The binder covers a patch of helix and loop on the omega subunit of DNA-directed RNA polymerase from Planctomycetota, where hydrophobic side chains lie among charged ones.

Target sequence: MIEHKMKIEDAIRKAGGRFKLTTLIQKRLQELNKGAPSLVEMPGRAMIDVVLEEILQDKIQLVTDEELKNSLLQG

The binder is a nanobody with three binding loops, CDR1 to CDR3, on a supporting framework. Residues are numbered sequentially along each chain, not by an antibody scheme.

Starting binder: QVQLQESGGGLVQPGGSLRLSCAASGTRGIIYPKGWYRQAPGKERELVASINVGGSTKYAESVEGRFTISRDNVKNTLYLQMNSLKPEDTAMYYCRDYSWSSWGQGTQVTVSS

The two are predicted to dock like this:
């Protein structure tokens, strides 16, 4: 239980905030539902647990708002 | 789906350098792990270098210290800087986005005097 809370807090940090974590999860779940392969080995686990582990293992991330703003200013 | 286009290959002398690029189209705002592979005639395709979303890199032993993988997450572009090239590096080079892309056409690197 404490491990789960720490994992979620780490995922929030890696995604850049709770709202961005939710956005990343939603986008990734849509891809998995369409047949994208899982990037982690977690047989029998719910898709949301798979996505959280993908984030924790640095398998996926959103492009940050700062990266996007910098690209638009240069572009 | 994501489509990949490799470029930057060519003919170069031993000891020379090349920089390969891989442009991905159809991005969805998610960054995935990426890598470079190569295939010489009559050999199996092999992993050359990879980079995870956090920026950690791995290299095949045969290229470590000579090749450098890098990326631009906004442009969704992957690079391979190849220094101190040897004839053994002659191969077709392919990039891969580990999500669900197919192989691209590749870019030929030929190291010969």

All structures and all shifts in binding described here are computed, and none has been checked by experiment. Every change is made in the binder, and each variant is compared with the parent sequence, the best design up to that point.

## Variant 1: Positions 28, 29 and 54

Q: What does R28L+G29S+G54Y do in CDR1 and CDR2?

A: Predicted binding is weaker, and the binder cannot be placed reliably. In the parent, G29 forms a backbone hydrogen bond with target V63, while binder R28 and G54 graze target K27 and D58. Replacing the glycines may restrict the loops, but the three effects cannot be separated.

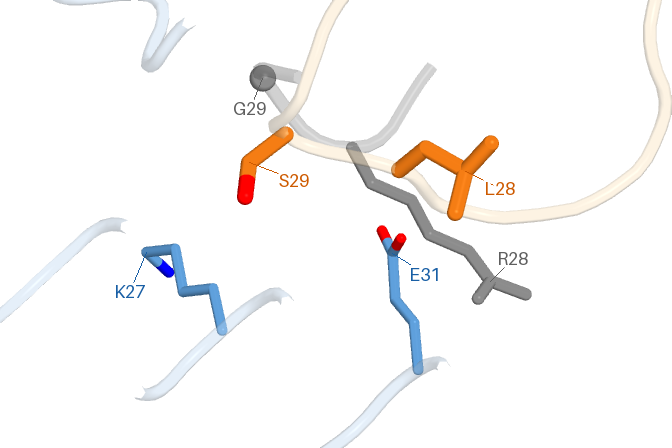
G29S and R28L near target K27 and E31, with old side chains gray, new ones orange and target residues blue. Throughout, dashed lines are the polar contacts of just the one model drawn; the text follows the consensus of the predictions, so the two can differ.

## Variant 2: Two tyrosines

Q: How does Y32M+Y98I, in CDR1 and CDR3, fare?

A: It is predicted to be harmful, and its placement is uncertain. Binder Y32 donates a hydrogen bond to target E31 and rests against target L39 and I60, whereas Y98 only brushes that leucine. Methionine cannot supply such a bond, a plausible cost, though Y98I may contribute too.

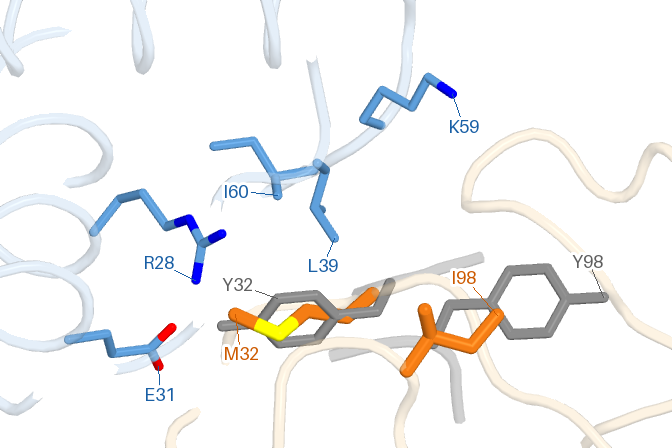
Y32M and Y98I with target R28, E31, L39, K59 and I60.

## Variant 3: Positions 28, 29 and 53

Q: What follows from R28I+G29M+V53W?

A: The variant is predicted to bind more weakly, with no dependable arrangement on the target. Binder V53, in CDR2, lies along target D58 through Q61 and hydrogen-bonds to the D58 backbone. Tryptophan could crowd this spot, but the CDR1 changes beside target K27 and V63 are also suspects.

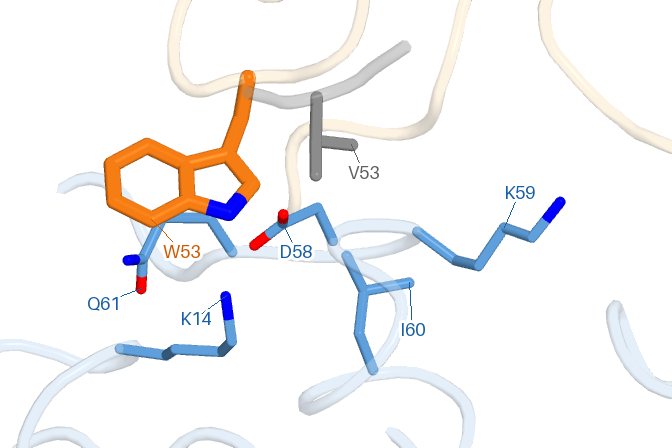
V53W with target K14, D58, K59, I60 and Q61.

## Variant 4: Positions 30 and 53

Q: What is the effect of I30H+V53L?

A: The modelled interface deteriorates, and the new contacts cannot be read with confidence. Binder I30 nestles among target L24, I60, K27 and R28, the last two having long, greasy stems. Polar histidine may suit this site poorly, and leucine also alters the shape presented to target D58 through Q61.

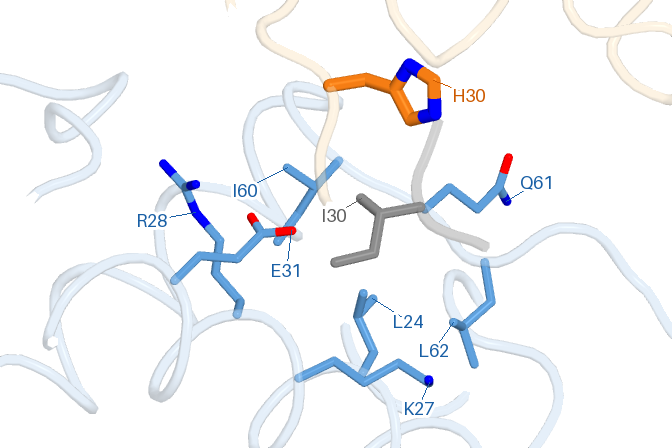
I30H, laid onto the earlier design's pose, among target L24, K27, R28 and I60.

## Variant 5: Three CDR1 residues

Q: What happens with G29R+I31V+Y32L?

A: Predicted binding weakens, and no trustworthy complex emerges. The parent's G29 and I31 pair their backbones with target V63 and Q61, and I31 also leans on target Q61 through V63. The variant adds bulk at 29, shortens 31 and removes the hydroxyl that bonds to target E31, any of which could matter.

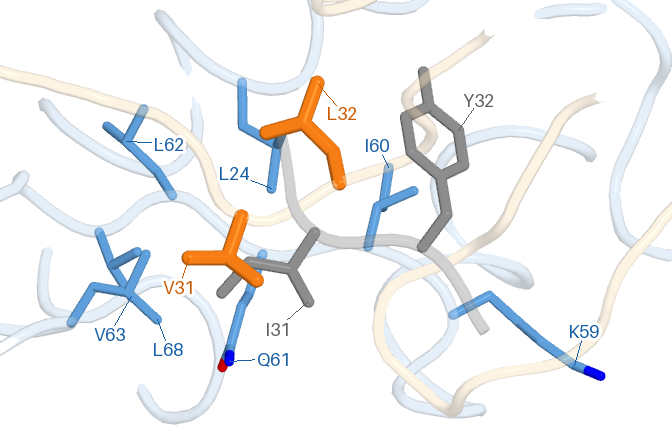
I31V and Y32L with target I60, Q61, L62 and V63.

## Variant 6: Arginine in CDR2

Q: What does V53R do alone?

A: It is predicted to be harmful, leaving the binder's position unresolved. Arginine might seem a partner for target D58, but target K59 is next door, and the valine sits close against this loop. A compact, uncharged side chain probably fits better.

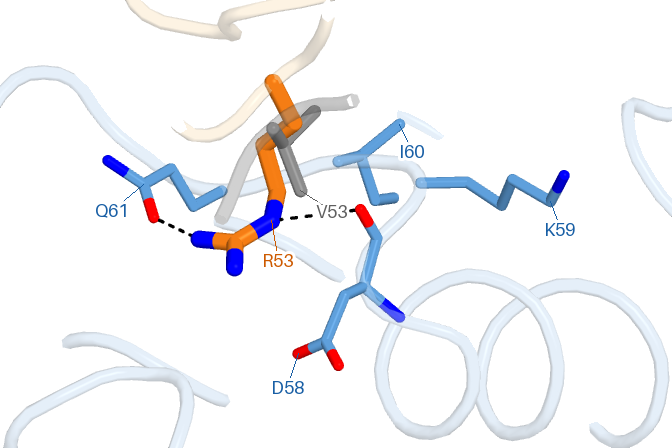
V53R with target D58, K59, I60 and Q61.

## Variant 7: Tryptophan in CDR1

Q: How does I30W compare with the parent?

A: It is predicted to bind more weakly, without a convincing placement. Tryptophan is hydrophobic too, so its broad, rigid ring is the likely problem in the space bounded by target L24, K27, R28 and I60.

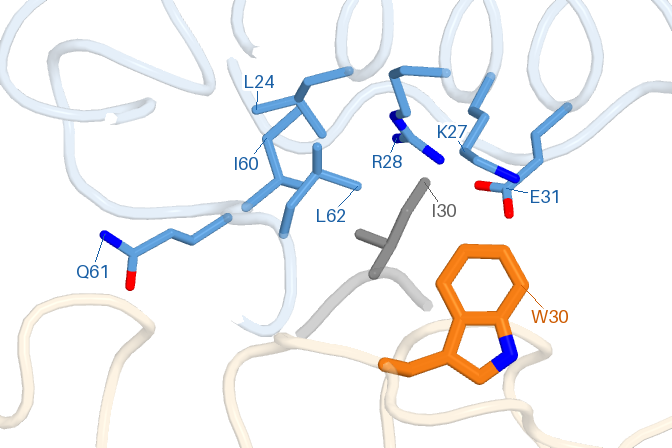
I30W, laid onto the earlier design's pose, among target L24, K27, R28 and I60.

## Variant 8: Position 101

Q: What does S101N do in CDR3?

A: The modelled interface improves, and this variant becomes the parent sequence. The serine has no consistent partner on the target, and the slightly longer asparagine just reaches target P37. So light a touch does not readily explain the gain.

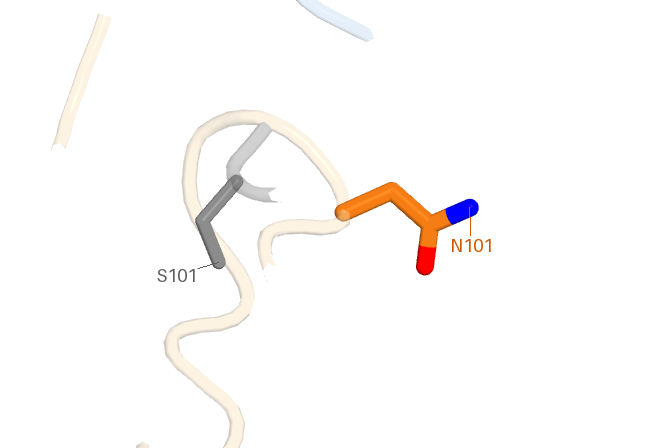
S101N, with the old binder laid onto the new pose and no target residue near enough to draw.

## Variant 9: Position 100

Q: What comes of W100T in CDR3?

A: It is predicted to be harmless but no help, so the parent stays. The tryptophan lies over target K34, G35 and A36, and the smaller threonine gives up those contacts. Binder V53 gains a backbone hydrogen bond to target D58, which this parent lacks, while framework N73 and V74 leave target E67. The large ring appears dispensable.

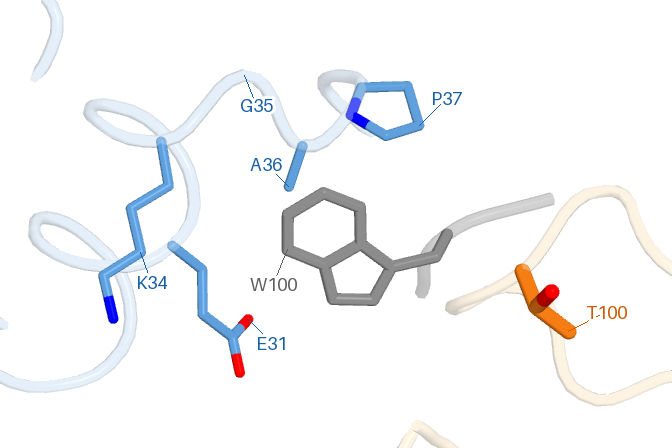
W100T with target E31, K34, G35, A36 and P37.

## Variant 10: Histidine at 32

Q: How does Y32H fare?

A: Predicted binding is about the same, and the change is not kept. Histidine preserves the hydrogen bond to target E31 but loses tyrosine's contact with target L39 and I60. Binder W100 trades target G35 for E31. This suggests that a smaller ring can serve if it still makes the bond.

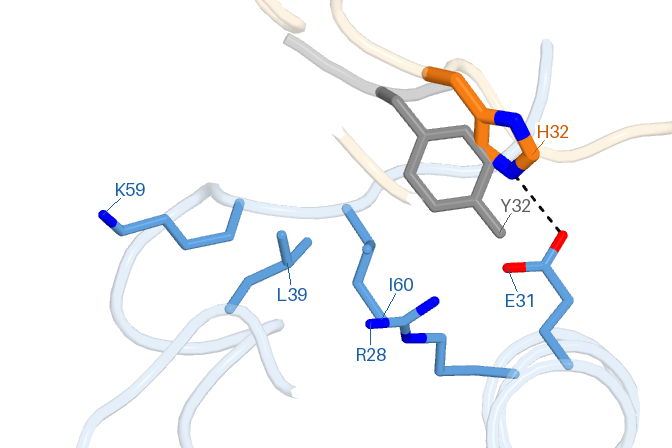
Y32H with target R28, E31, L39, K59 and I60.

## Variant 11: Positions 31 and 58

Q: What is the result of I31L+K58E, in CDR1 and CDR2?

A: The pair is predicted to be helpful, and both changes carry forward. Leucine keeps the backbone bond and contact with target Q61 but lets go of target L62 and V63. Binder position 58 has no lasting target contact with either charge. Binder N52 now meets target D58 and binder V53 bonds to its backbone, while V74 leaves target S71. The firmer CDR2 contact may help, but neither change can be credited alone.

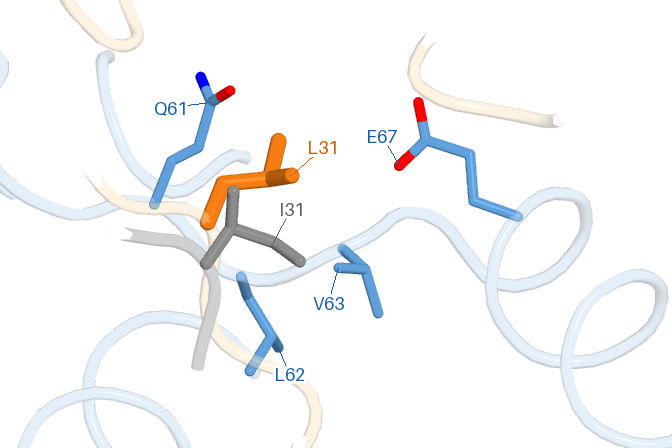
I31L with target Q61, L62, V63 and E67.

## Variant 12: Neighbors in CDR1

Q: What does I30V+L31W do?

A: Predicted binding is far weaker, and the complex is too uncertain to interpret. Valine may underfill the site between target L24, K27, R28 and I60, while tryptophan may disturb the backbone pairing with target Q61. Either or both could be responsible.

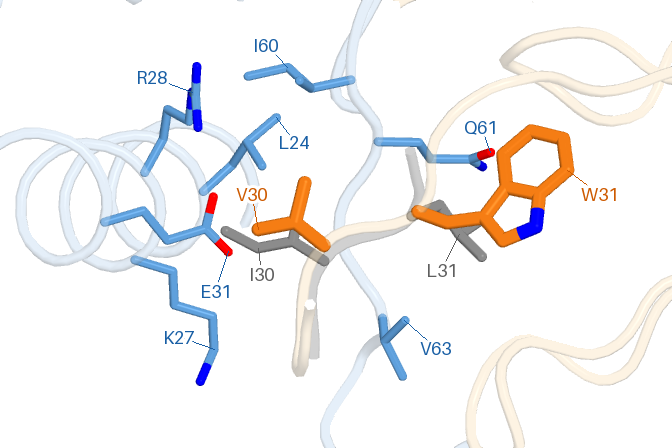
I30V and L31W with target L24, K27, R28, I60, Q61 and V63.

## Variant 13: Position 28

Q: What is the effect of R28H in CDR1?

A: It is predicted to be harmful. In this parent, binder R28 sits near target K34, another positive charge, so removing it might be expected to help. Histidine only skims target K27, and binder N73 loses contact with target E67. These small shifts leave the outcome largely unexplained.

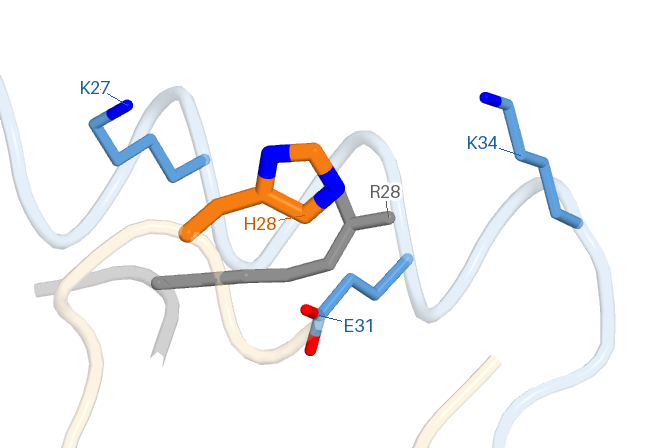
R28H with target K27, E31 and K34.

## Variant 14: Alanine at 32

Q: What happens with Y32A?

A: The modelled interface deteriorates sharply. Alanine loses the hydrogen bond to target E31 and the contact with target L39 and I60, and merely grazes target K59. Binder N52 and V53 also lose their respective contact and backbone bond with target D58, though V74 regains target S71. Since histidine is tolerated here, a ring that bonds to target E31 seems to be what matters.

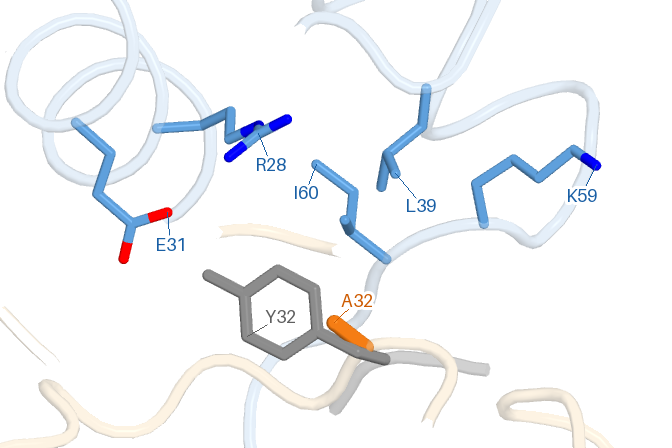
Y32A with target R28, E31, L39, K59 and I60.

## Variant 15: Positions 31, 34 and 99

Q: How does L31I+K34M+S99G, in CDR1 and CDR3, compare?

A: It is predicted to bind much more tightly and becomes the parent sequence. The restored isoleucine keeps its backbone bond to target Q61 and reaches target V63 again. Binder position 34 makes no persistent target contact as lysine or methionine, and G99 adds a light touch on target L39 to the one on P37.

Framework V74 settles against target V63 and L68, while N73 leaves target E67, and binder W100 moves from target G35 to E31. Better hydrophobic packing around target V63 may contribute, but the gain belongs to the three changes together.

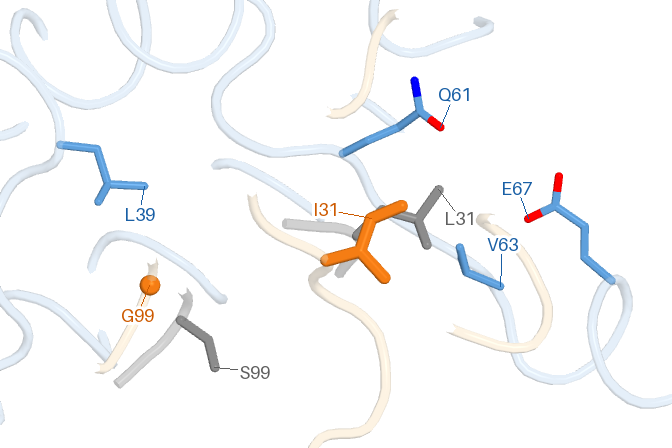
L31I and S99G with target L39, Q61, V63 and E67.

## Variant 16: All three loops

Q: What follows from Y32R+V53L+N101L?

A: Predicted binding is much weaker, despite some attractive contacts. Binder R32 forms a salt bridge with target E31, and L101 rests on target P37. However, position 32 loses target I60, and L53, though still lying along target D58 through Q61, lacks the backbone bond to D58. Binder N52 also leaves that aspartate, and V74 shifts from target V63 toward E67. The salt bridge evidently cannot offset the rest, and no single change can be blamed.

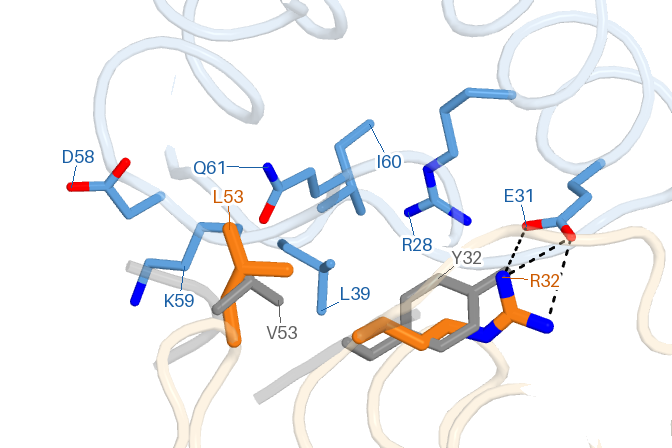
V53L and Y32R with target E31, D58, K59, I60 and Q61.

## Variant 17: Position 54

Q: What does G54S do in CDR2?

A: It is predicted to be very harmful. The glycine's faint contact with target D58 disappears, along with binder N52's contact and V53's backbone bond there. Binder I30 loses target R28, while N73 and V74 engage target E67. Glycine may allow a backbone shape that serine disfavors, which would also fit the weaker prediction for the variant containing G54Y.

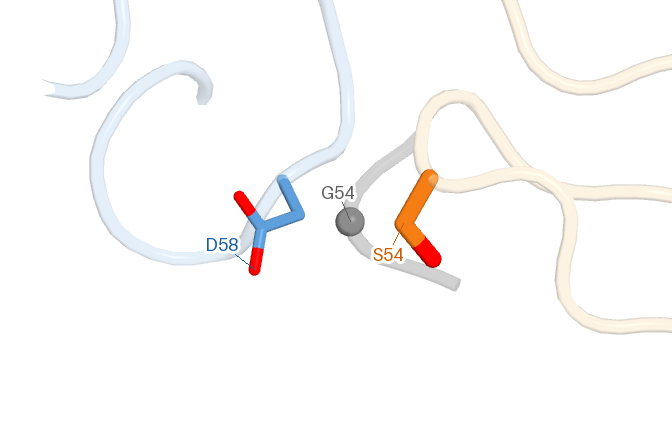
G54S beside target D58.

## What this target wants

The best design is variant 15, which carries K34M+K58E+S99G+S101N. It is predicted to bind far more tightly than the starting binder, with a confidently modelled interface.

Final binder: QVQLQESGGGLVQPGGSLRLSCAASGTRGIIYPMGWYRQAPGKERELVASINVGGSTEYAESVEGRFTISRDNVKNTLYLQMNSLKPEDTAMYYCRDYGWNSWGQGTQVTVSS

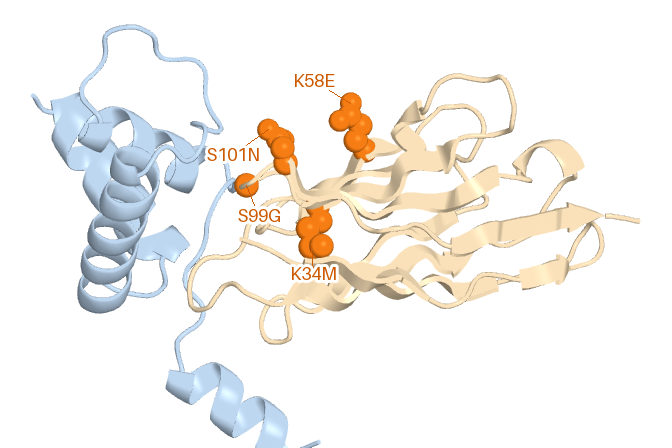
The whole final complex, with the target pale blue, the binder pale orange and side chains that differ from the start as orange spheres.

The predictions favor a binder that follows the target's D58 to V63 stretch closely, with backbone hydrogen bonds from binder G29 to target V63, I31 to Q61 and V53 to D58. Binder position 30 appears to need a medium-sized hydrophobic side chain, such as isoleucine, among target L24, K27, R28 and I60. Position 32 suits a ring that hydrogen-bonds to target E31, either tyrosine or histidine. In CDR2, compact V53 followed by G54 is preferred, and binder I31 and V74 provide hydrophobic cover for target V63.

The predictions argue against tryptophan at binder position 30, alanine at 32, arginine at 53, serine at 54 and histidine at 28. The large ring at 100 is optional. They favor preserving the central contacts and exploring the margins, since all four retained changes lie at positions that touch the target lightly or not at all.